Interviewer: The target is glutathione S-transferase from Rhynchospora: MLQEAREAFKTLEQALGSKNFFGGDQIGYLDLAIGWYAFWIPIYEEIESVSIVDNKNAPLLKAWFAKILDVDMIKTSLPPRDKVYEFSKHLQAHWRNASPLK

The starting nanobody, numbered sequentially along its chain, is: EVQLVESGGGLVQAGGSLRLSCVASGIPLELFPNAWYRQPPGNERDWVATIAGQLPLYADSVKGRFTVSRDNAKNTLYLQMNSLEPEDTATYYCWDFPFNIWGQGTLVTVSS

The two are predicted to dock like this:
Amino acid sequence: MLQEAREAFKTLEQALGSKNFFGGDQIGYLDLAIGWYAFWIPIYEEIESVSIVDNKNAPLLKAWFAKILDVDMIKTSLPPRDKVYEFSKHLQAHWRNASPLK
Amino acid sequence: EVQLVESGGGLVQAGGSLRLSCVASGIPLELFPNAWYRQPPGNERDWVATIAGQLPLYADSVKGRFTVSRDNAKNTLYLQMNSLEPEDTATYYCWDFPFNIWGQGTLVTVSS
């Protein structure tokens, strides 16, 4: 799944291209729809010690993460990072304990 | 254990309104994106609306008629459907990230 996720983000990087946002010079509806992932993907990467979106794989998308999280509409809509991080860690423990067959 | 339970579907005349509910347990809905999807008879599941944090988003076909909201104290996702049309007839599902979990669905039938 990690390689499939990396390929999906590479495709998204190609769709973004050299644009500031998916809507072009200004934020569009797609930027709003997927903006939450710019918040969550780095948290997931930290918890799992993996790299999905980085400067080698998807440098333009990585830069977009920073740009979209600085948009006031997105920034003010996000839940507290610490709460999302903490709960995501509990999800990790639950899934890993269930993954090896009993 | 994460569970999603939908309710509020039924038969309604065109132009009418319904409010769907999705009660979640095992996951605080406010921390993750939550969505409504629908599956018209004989068709694939279509996206209807998403709420991520406090940001609601809608498919073009329902924009202005449907409202997604969440009551964090009740851990419940809502879909207020107004000005219903026969084309809105479908089984409606709530969906939750990150488990990629669906509820059982609730049938909405809009008669002309």

Designer: All structures and outcomes here are computed, not measured, with effects judged at the predicted interface.

Interviewer: What happens with asparagine 34 to histidine in the binder's CDR1, leucine 57 to lysine in CDR2 and proline 98 to phenylalanine in CDR3?

Designer: The mutant is a poorer predicted binder, so the start stays. Originally, Leu57 lies against target Tyr29, Leu32 and Ala33, Pro98 meets target Leu91, and Asn34 has no steady partner. A charged lysine may suit that nonpolar patch badly, but the mutant has no reliable pose to check.

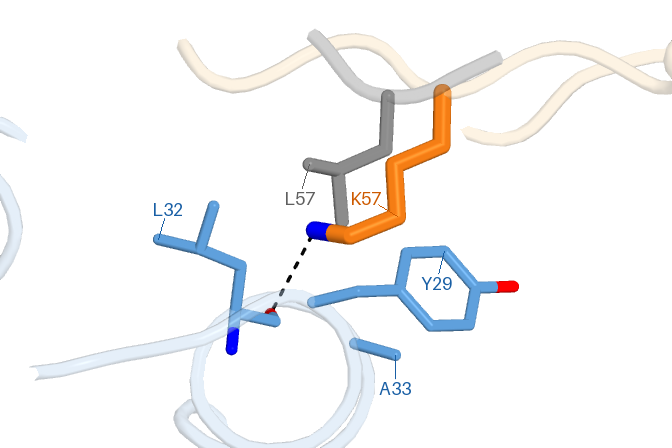
Leucine 57 to lysine near target Tyr29, Leu32 and Ala33, with the old side chain gray, the new one orange and target residues blue. In every panel, a dashed line is a polar contact in that particular model; the discussion ignores those that don't recur across predictions.

Interviewer: And leucine 31 to lysine in CDR1, with leucine 57 to isoleucine?

Designer: That pair is computed to be unfavorable and is dropped. Leu31 normally rests on target Lys83 and Val84, so a lysine could put like charges together. Isoleucine keeps position 57 hydrophobic. With the pose uncertain, repulsion is only a guess.

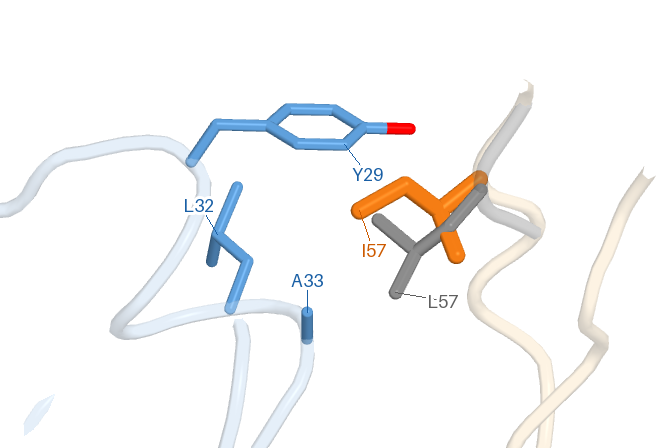
Leucine 57 to isoleucine, overlaid on the earlier pose beside target Tyr29, Leu32 and Ala33.

Interviewer: What about phenylalanine 32 to tyrosine in CDR1, alanine 59 to proline in CDR2 and proline 98 to tyrosine?

Designer: This is a better predicted binder and becomes the best design so far. Phe32 touched target Trp36 and Phe87; Tyr32 touches Phe87 and Leu91 and hydrogen-bonds to Ser88's side chain and backbone. Tyr98 keeps target Leu91, adds Trp40 and Ser88, and also bonds to that serine's backbone. Position 59 has no steady contact either way, and binder Ile27 loses Phe87. Rings bearing hydroxyls plausibly suit a serine among hydrophobic neighbors, though no substitution is isolated.

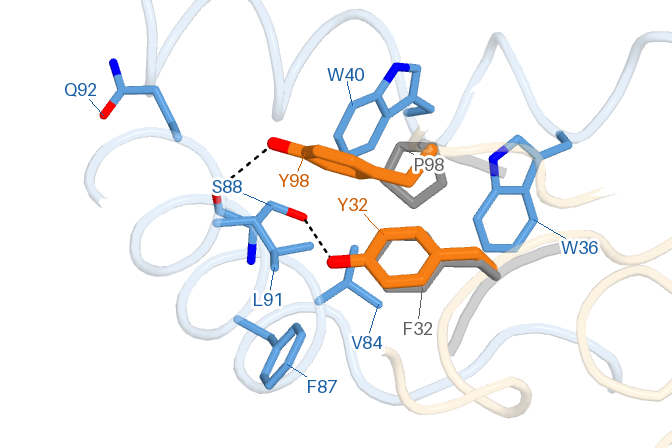
Phenylalanine 32 to tyrosine and proline 98 to tyrosine, with target Trp36, Trp40, Phe87, Ser88 and Leu91.

Interviewer: How do isoleucine 27 to leucine in CDR1 and glycine 53 to leucine in CDR2 fare?

Designer: They are predicted to be very harmful together. In the design we keep, Ile27 contacts target Leu91, and Gly53 grazes target Ser77 and Pro79. Leucine might crowd that spot or restrict a turn that glycine allows, but no dependable pose emerges.

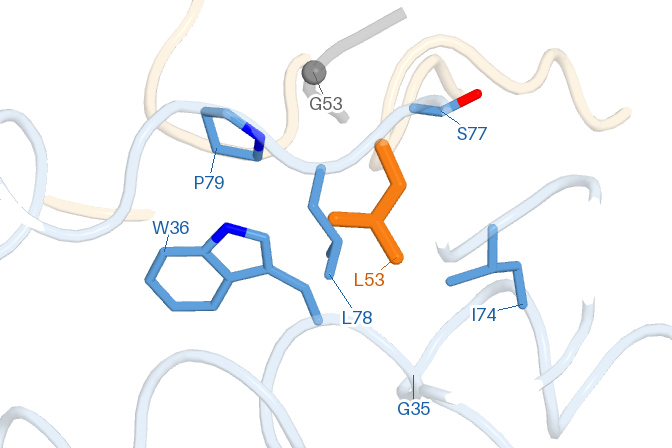
Glycine 53 to leucine near target Trp36, Ile74, Ser77 and Pro79.

Interviewer: In CDR3, what of phenylalanine 97 to methionine with phenylalanine 99 to tryptophan?

Designer: The pair is computed to be favorable and is carried forward. Phe97 covered target Trp36, Tyr37 and Trp40, whereas Met97 meets only Trp36. Position 99 moves from target Leu91 and Trp95 to Ser88, Leu91 and Gln92. Binder Pro33 and Ala52 now reach target Trp40, and Leu31's backbone hydrogen-bonds to it. In exchange, Tyr32 loses target Leu91 and its bond to Ser88's backbone, and Leu55 loses target Leu32. A flexible methionine and a broader ring may together let the loops settle around Trp40.

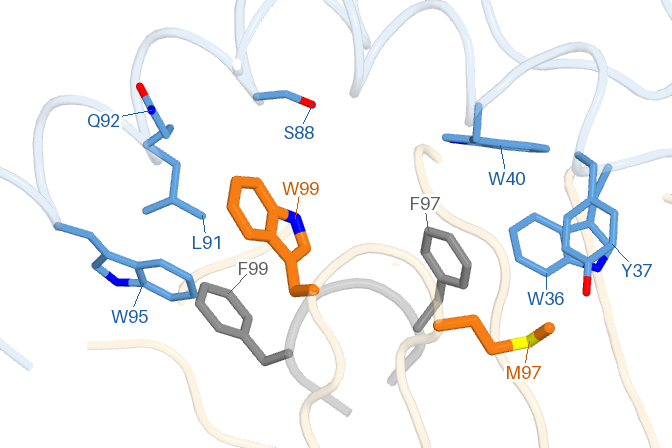
Phenylalanine 97 to methionine and phenylalanine 99 to tryptophan, with target Trp36, Trp40, Leu91, Gln92 and Trp95.

Interviewer: Suppose we take proline 28 to valine in CDR1 and methionine 97 to tryptophan?

Designer: That gives a much poorer predicted binder, which is set aside. Pro28 sat on target Phe87 and Met97 on target Trp36; their replacements cannot be placed with confidence. Valine may loosen the loop, or tryptophan may be too bulky.

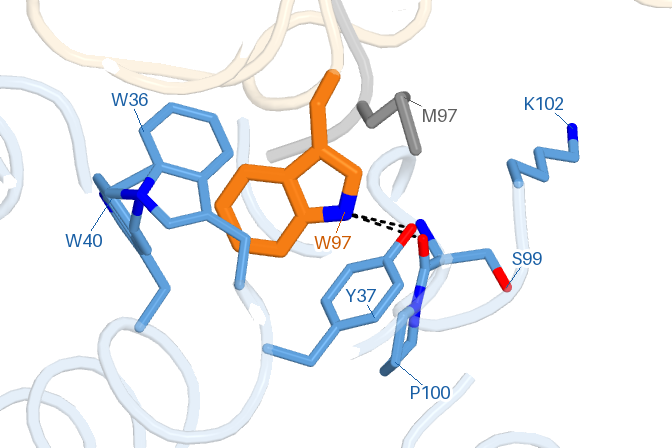
Methionine 97 to tryptophan near target Trp36, Tyr37 and Trp40.

Interviewer: And leucine 55 to phenylalanine in CDR2, with tyrosine 98 to valine?

Designer: These are computed to be strongly unfavorable, so neither stays. Leu55 contacts target Met73, while Tyr98 now spans target Trp40, Tyr44 and Ser88. Valine is probably too short to bridge those, and phenylalanine may fit poorly at 55, but the mutant's pose is unresolved.

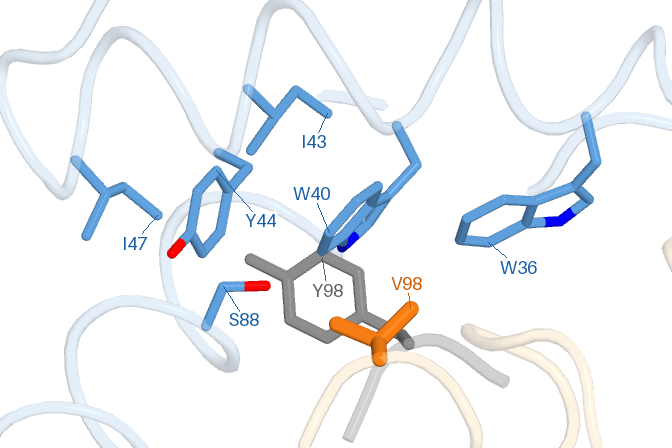
Tyrosine 98 to valine near target Trp40, Tyr44 and Ser88.

Interviewer: What comes of glutamate 30 to serine and leucine 31 to isoleucine, both in CDR1?

Designer: The predicted effect is very harmful, and both are discarded. Glu30 only brushes target Pro79, but Leu31 lies against target Lys83, Val84 and Phe87 while its backbone bonds to Trp40. Isoleucine branches closer to the backbone and could upset that fit, although there is no trustworthy pose to show it.

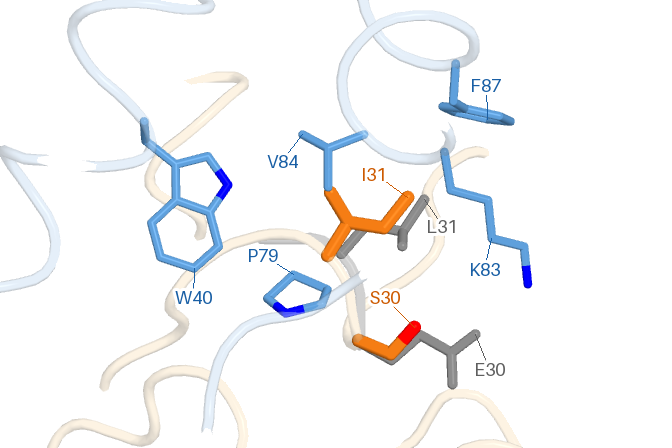
Glutamate 30 to serine and leucine 31 to isoleucine, overlaid on the earlier pose with target Trp40, Pro79, Lys83, Val84 and Phe87.

Interviewer: How about asparagine 34 to threonine with leucine 57 to isoleucine?

Designer: This mutant is a better predicted binder, and takes over as the best design so far. Thr34, like asparagine, has no steady target contact. Ile57 keeps target Leu32 and Ala33 but gives up Tyr29, and binder Tyr32 regains its bond to Ser88's backbone. The contacts explain the gain only partly. Still, isoleucine can evidently be accommodated, which casts suspicion on Lys31 in the earlier pairing.

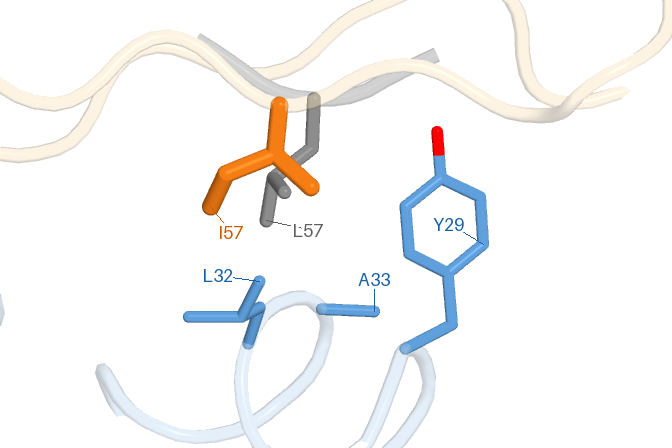
Leucine 57 to isoleucine beside target Tyr29, Leu32 and Ala33.

Interviewer: What happens with proline 33 to leucine in CDR1, plus isoleucine 57 to leucine and tyrosine 58 to leucine in CDR2?

Designer: The trio is computed to be highly unfavorable and is not kept. Leu33 touches target Trp36 and Trp40 as proline did, and Leu57 keeps target Leu32 while trading Ala33 for Trp36. Leu58 scarcely reaches target Tyr29, to which Tyr58's backbone was hydrogen-bonded. Binder Tyr32, Ala52 and Met97 gain packing, but Tyr32 loses its bond to Ser88's backbone. Extra packing may not repay the lost bonds.

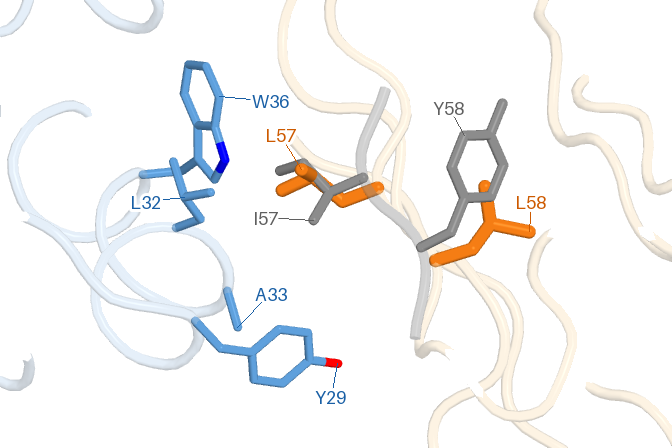
Isoleucine 57 to leucine and tyrosine 58 to leucine, with target Tyr29, Leu32, Ala33 and Trp36.

Interviewer: And in CDR1, glycine 26 to proline with tyrosine 32 to histidine?

Designer: A far poorer predicted binder results, so we keep what we had. Gly26 skims target Phe87 and Leu91, and proline would constrain its backbone. Histidine may be too short to reproduce Tyr32's bonds to target Ser88. Without a credible pose, either explanation is open.

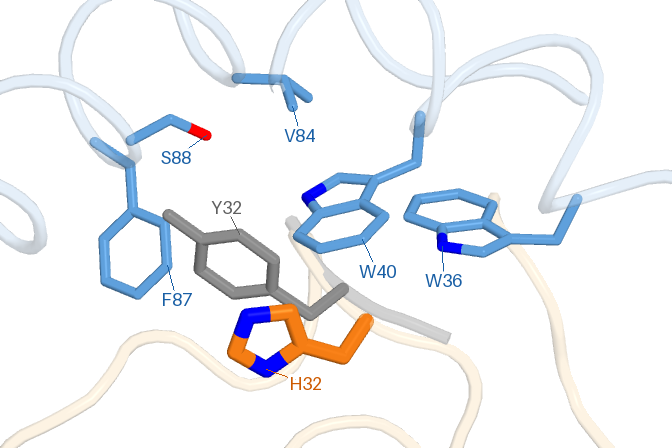
Tyrosine 32 to histidine near target Trp40, Phe87 and Ser88.

Interviewer: What about alanine 52 to serine in CDR2, leucine 55 to tyrosine and tyrosine 98 to tryptophan?

Designer: That combination is predicted to be very harmful and is dropped. Ser52 still meets target Trp40, Tyr55 adds target Leu32 to Met73, and Trp98 adds target Ile43 and Ile47 to tyrosine's contacts. Binder Ile57 regains target Tyr29, while Gln54 loses its packing against target Ser77. The contacts don't explain so large a setback; touching more of the target need not mean fitting it better.

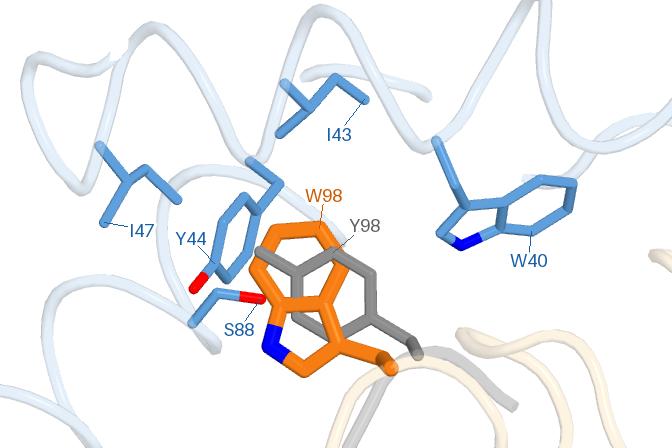
Tyrosine 98 to tryptophan among target Trp40, Ile43, Tyr44, Ile47 and Ser88.

Interviewer: How does glutamine 54 to phenylalanine in CDR2 do with tryptophan 99 to phenylalanine?

Designer: It is computed to be strongly unfavorable, so both revert. Phe54 preserves the packing and the backbone-to-backbone bond with target Ser77. Trp99 by now covers target Ser88, Leu91 and Trp95, whereas Phe99 reaches only Leu91. Binder Tyr98 gains packing and a bond with target Gln92, but the smaller ring at 99 is a plausible cost.

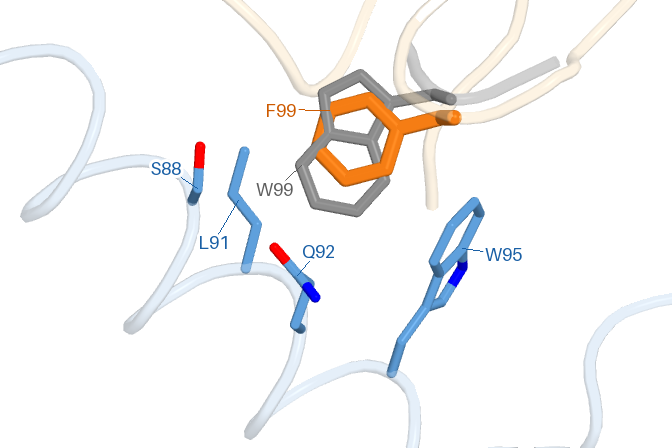
Tryptophan 99 to phenylalanine with target Ser88, Leu91, Gln92 and Trp95.

Interviewer: And isoleucine 27 to aspartate with tyrosine 98 to aspartate?

Designer: This is a much poorer predicted binder, also left behind, and its pose is uncertain. Ile27 lightly touches target Phe87 and Leu91, and Tyr98 lies against target Trp40, Tyr44 and Ser88. Shielding carboxylates from water on such largely nonpolar surfaces is probably costly.

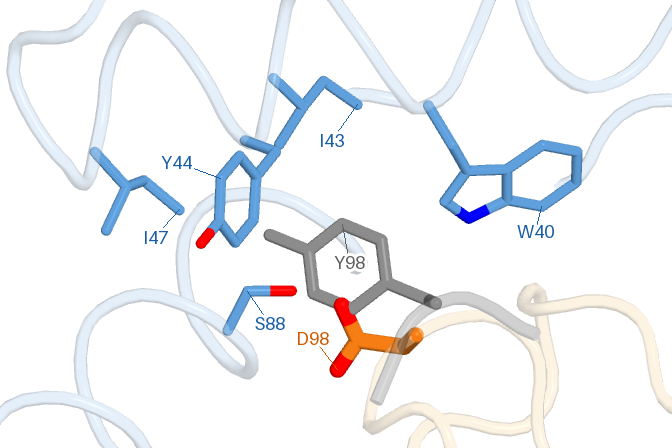
Tyrosine 98 to aspartate, overlaid on the earlier pose near target Trp40, Tyr44 and Ser88.

Interviewer: What of glutamate 30 to methionine and proline 59 to leucine?

Designer: Together they are predicted to be very harmful, and are not adopted. Glu30 only grazes target Pro79, as Pro59 does target Tyr29, and the mutant has no settled pose. Such faint contacts don't explain the result; loop shape might.

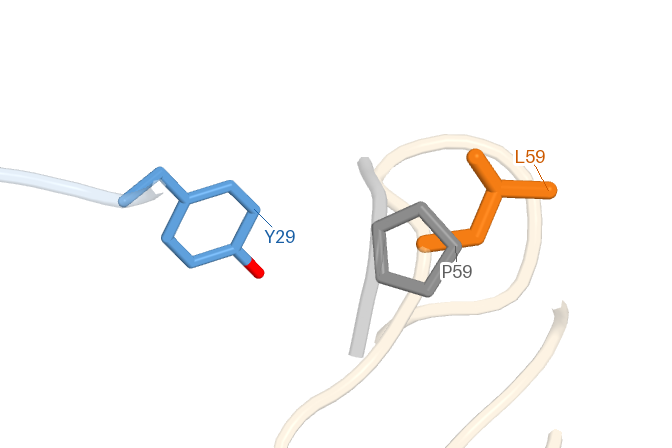
Proline 59 to leucine, overlaid on the earlier pose beside target Tyr29.

Interviewer: Suppose we combine leucine 31 to isoleucine, tyrosine 32 to leucine and leucine 55 to valine?

Designer: The computed outcome is highly unfavorable, and the best design so far stands. Leu32 has no hydroxyl for target Ser88, Ile31 reshapes a side chain facing target Val84 and Phe87, and Val55 may fall short of target Met73. These are inferences, since no firm pose is predicted.

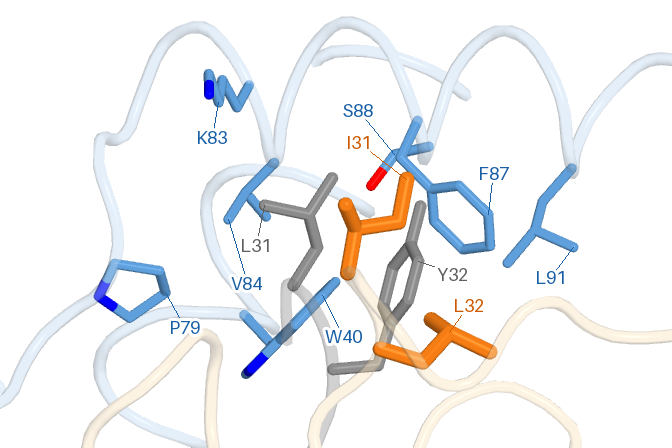
Leucine 31 to isoleucine and tyrosine 32 to leucine near target Trp40, Val84, Phe87 and Ser88.

Interviewer: And isoleucine 57 to histidine with tyrosine 98 to leucine?

Designer: That makes a far poorer predicted binder, and neither is retained. His57 still meets target Leu32 and Ala33, but brings polarity to a nonpolar patch. Leu98 keeps target Trp40 while losing Tyr44 and Ser88. Binder Ala52 gains target Trp36, and Trp99 loses target Trp95. Thinner CDR3 packing may contribute.

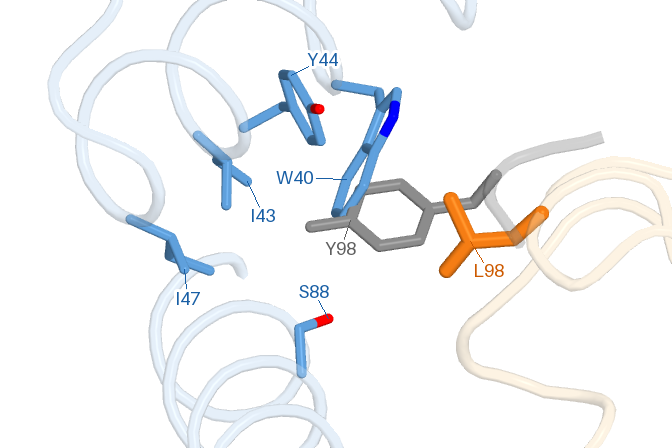
Tyrosine 98 to leucine near target Trp40, Tyr44 and Ser88.

Interviewer: Which design comes out best overall?

Designer: The one carrying Tyr32, Thr34, Ile57, Pro59, Met97, Tyr98 and Trp99. It is a far better predicted binder than the start, with moderate confidence in its interface: EVQLVESGGGLVQAGGSLRLSCVASGIPLELYPTAWYRQPPGNERDWVATIAGQLPIYPDSVKGRFTVSRDNAKNTLYLQMNSLEPEDTATYYCWDMYWNIWGQGTLVTVSS

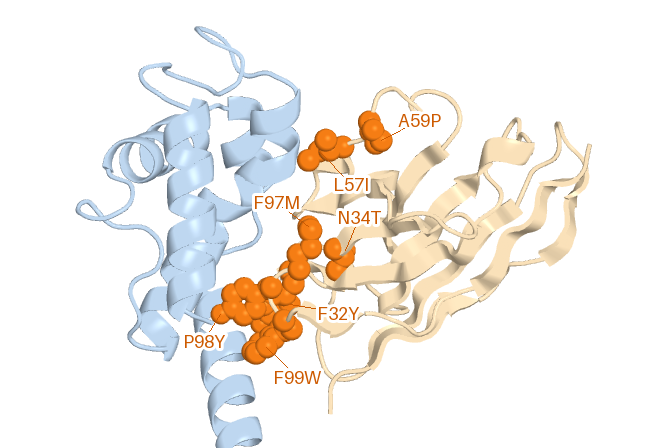
The final complex, with the target pale blue, the binder pale orange and side chains that differ from the start as orange spheres.

Interviewer: So what does this target want from a binder?

Designer: The predictions favor closely fitted hydrophobic side chains against its helices, with a few hydrogen bonds. In CDR1, they favor Leu31 and Tyr32 around target Phe87, with the tyrosine bonding to Ser88, and Pro33 against target Trp36 and Trp40. In CDR3, they favor flexible Met97 on target Trp36, Tyr98 across Trp40, Tyr44 and Ser88, and broad Trp99 over Leu91 and Trp95. CDR2 supplies aliphatic Leu55 for target Met73 and Ile57 for Leu32 and Ala33, plus backbone bonds from Gln54 to target Ser77 and Tyr58 to target Tyr29.

Since substitutions always came in groups, individual preferences remain tentative. The predictions argue against charges at binder positions 27, 31, 57 and 98, aromatic bulk at 55, and giving up either tyrosine at 32 and 98. They also discourage replacing the loops' glycines and prolines, even where these hardly touch the target.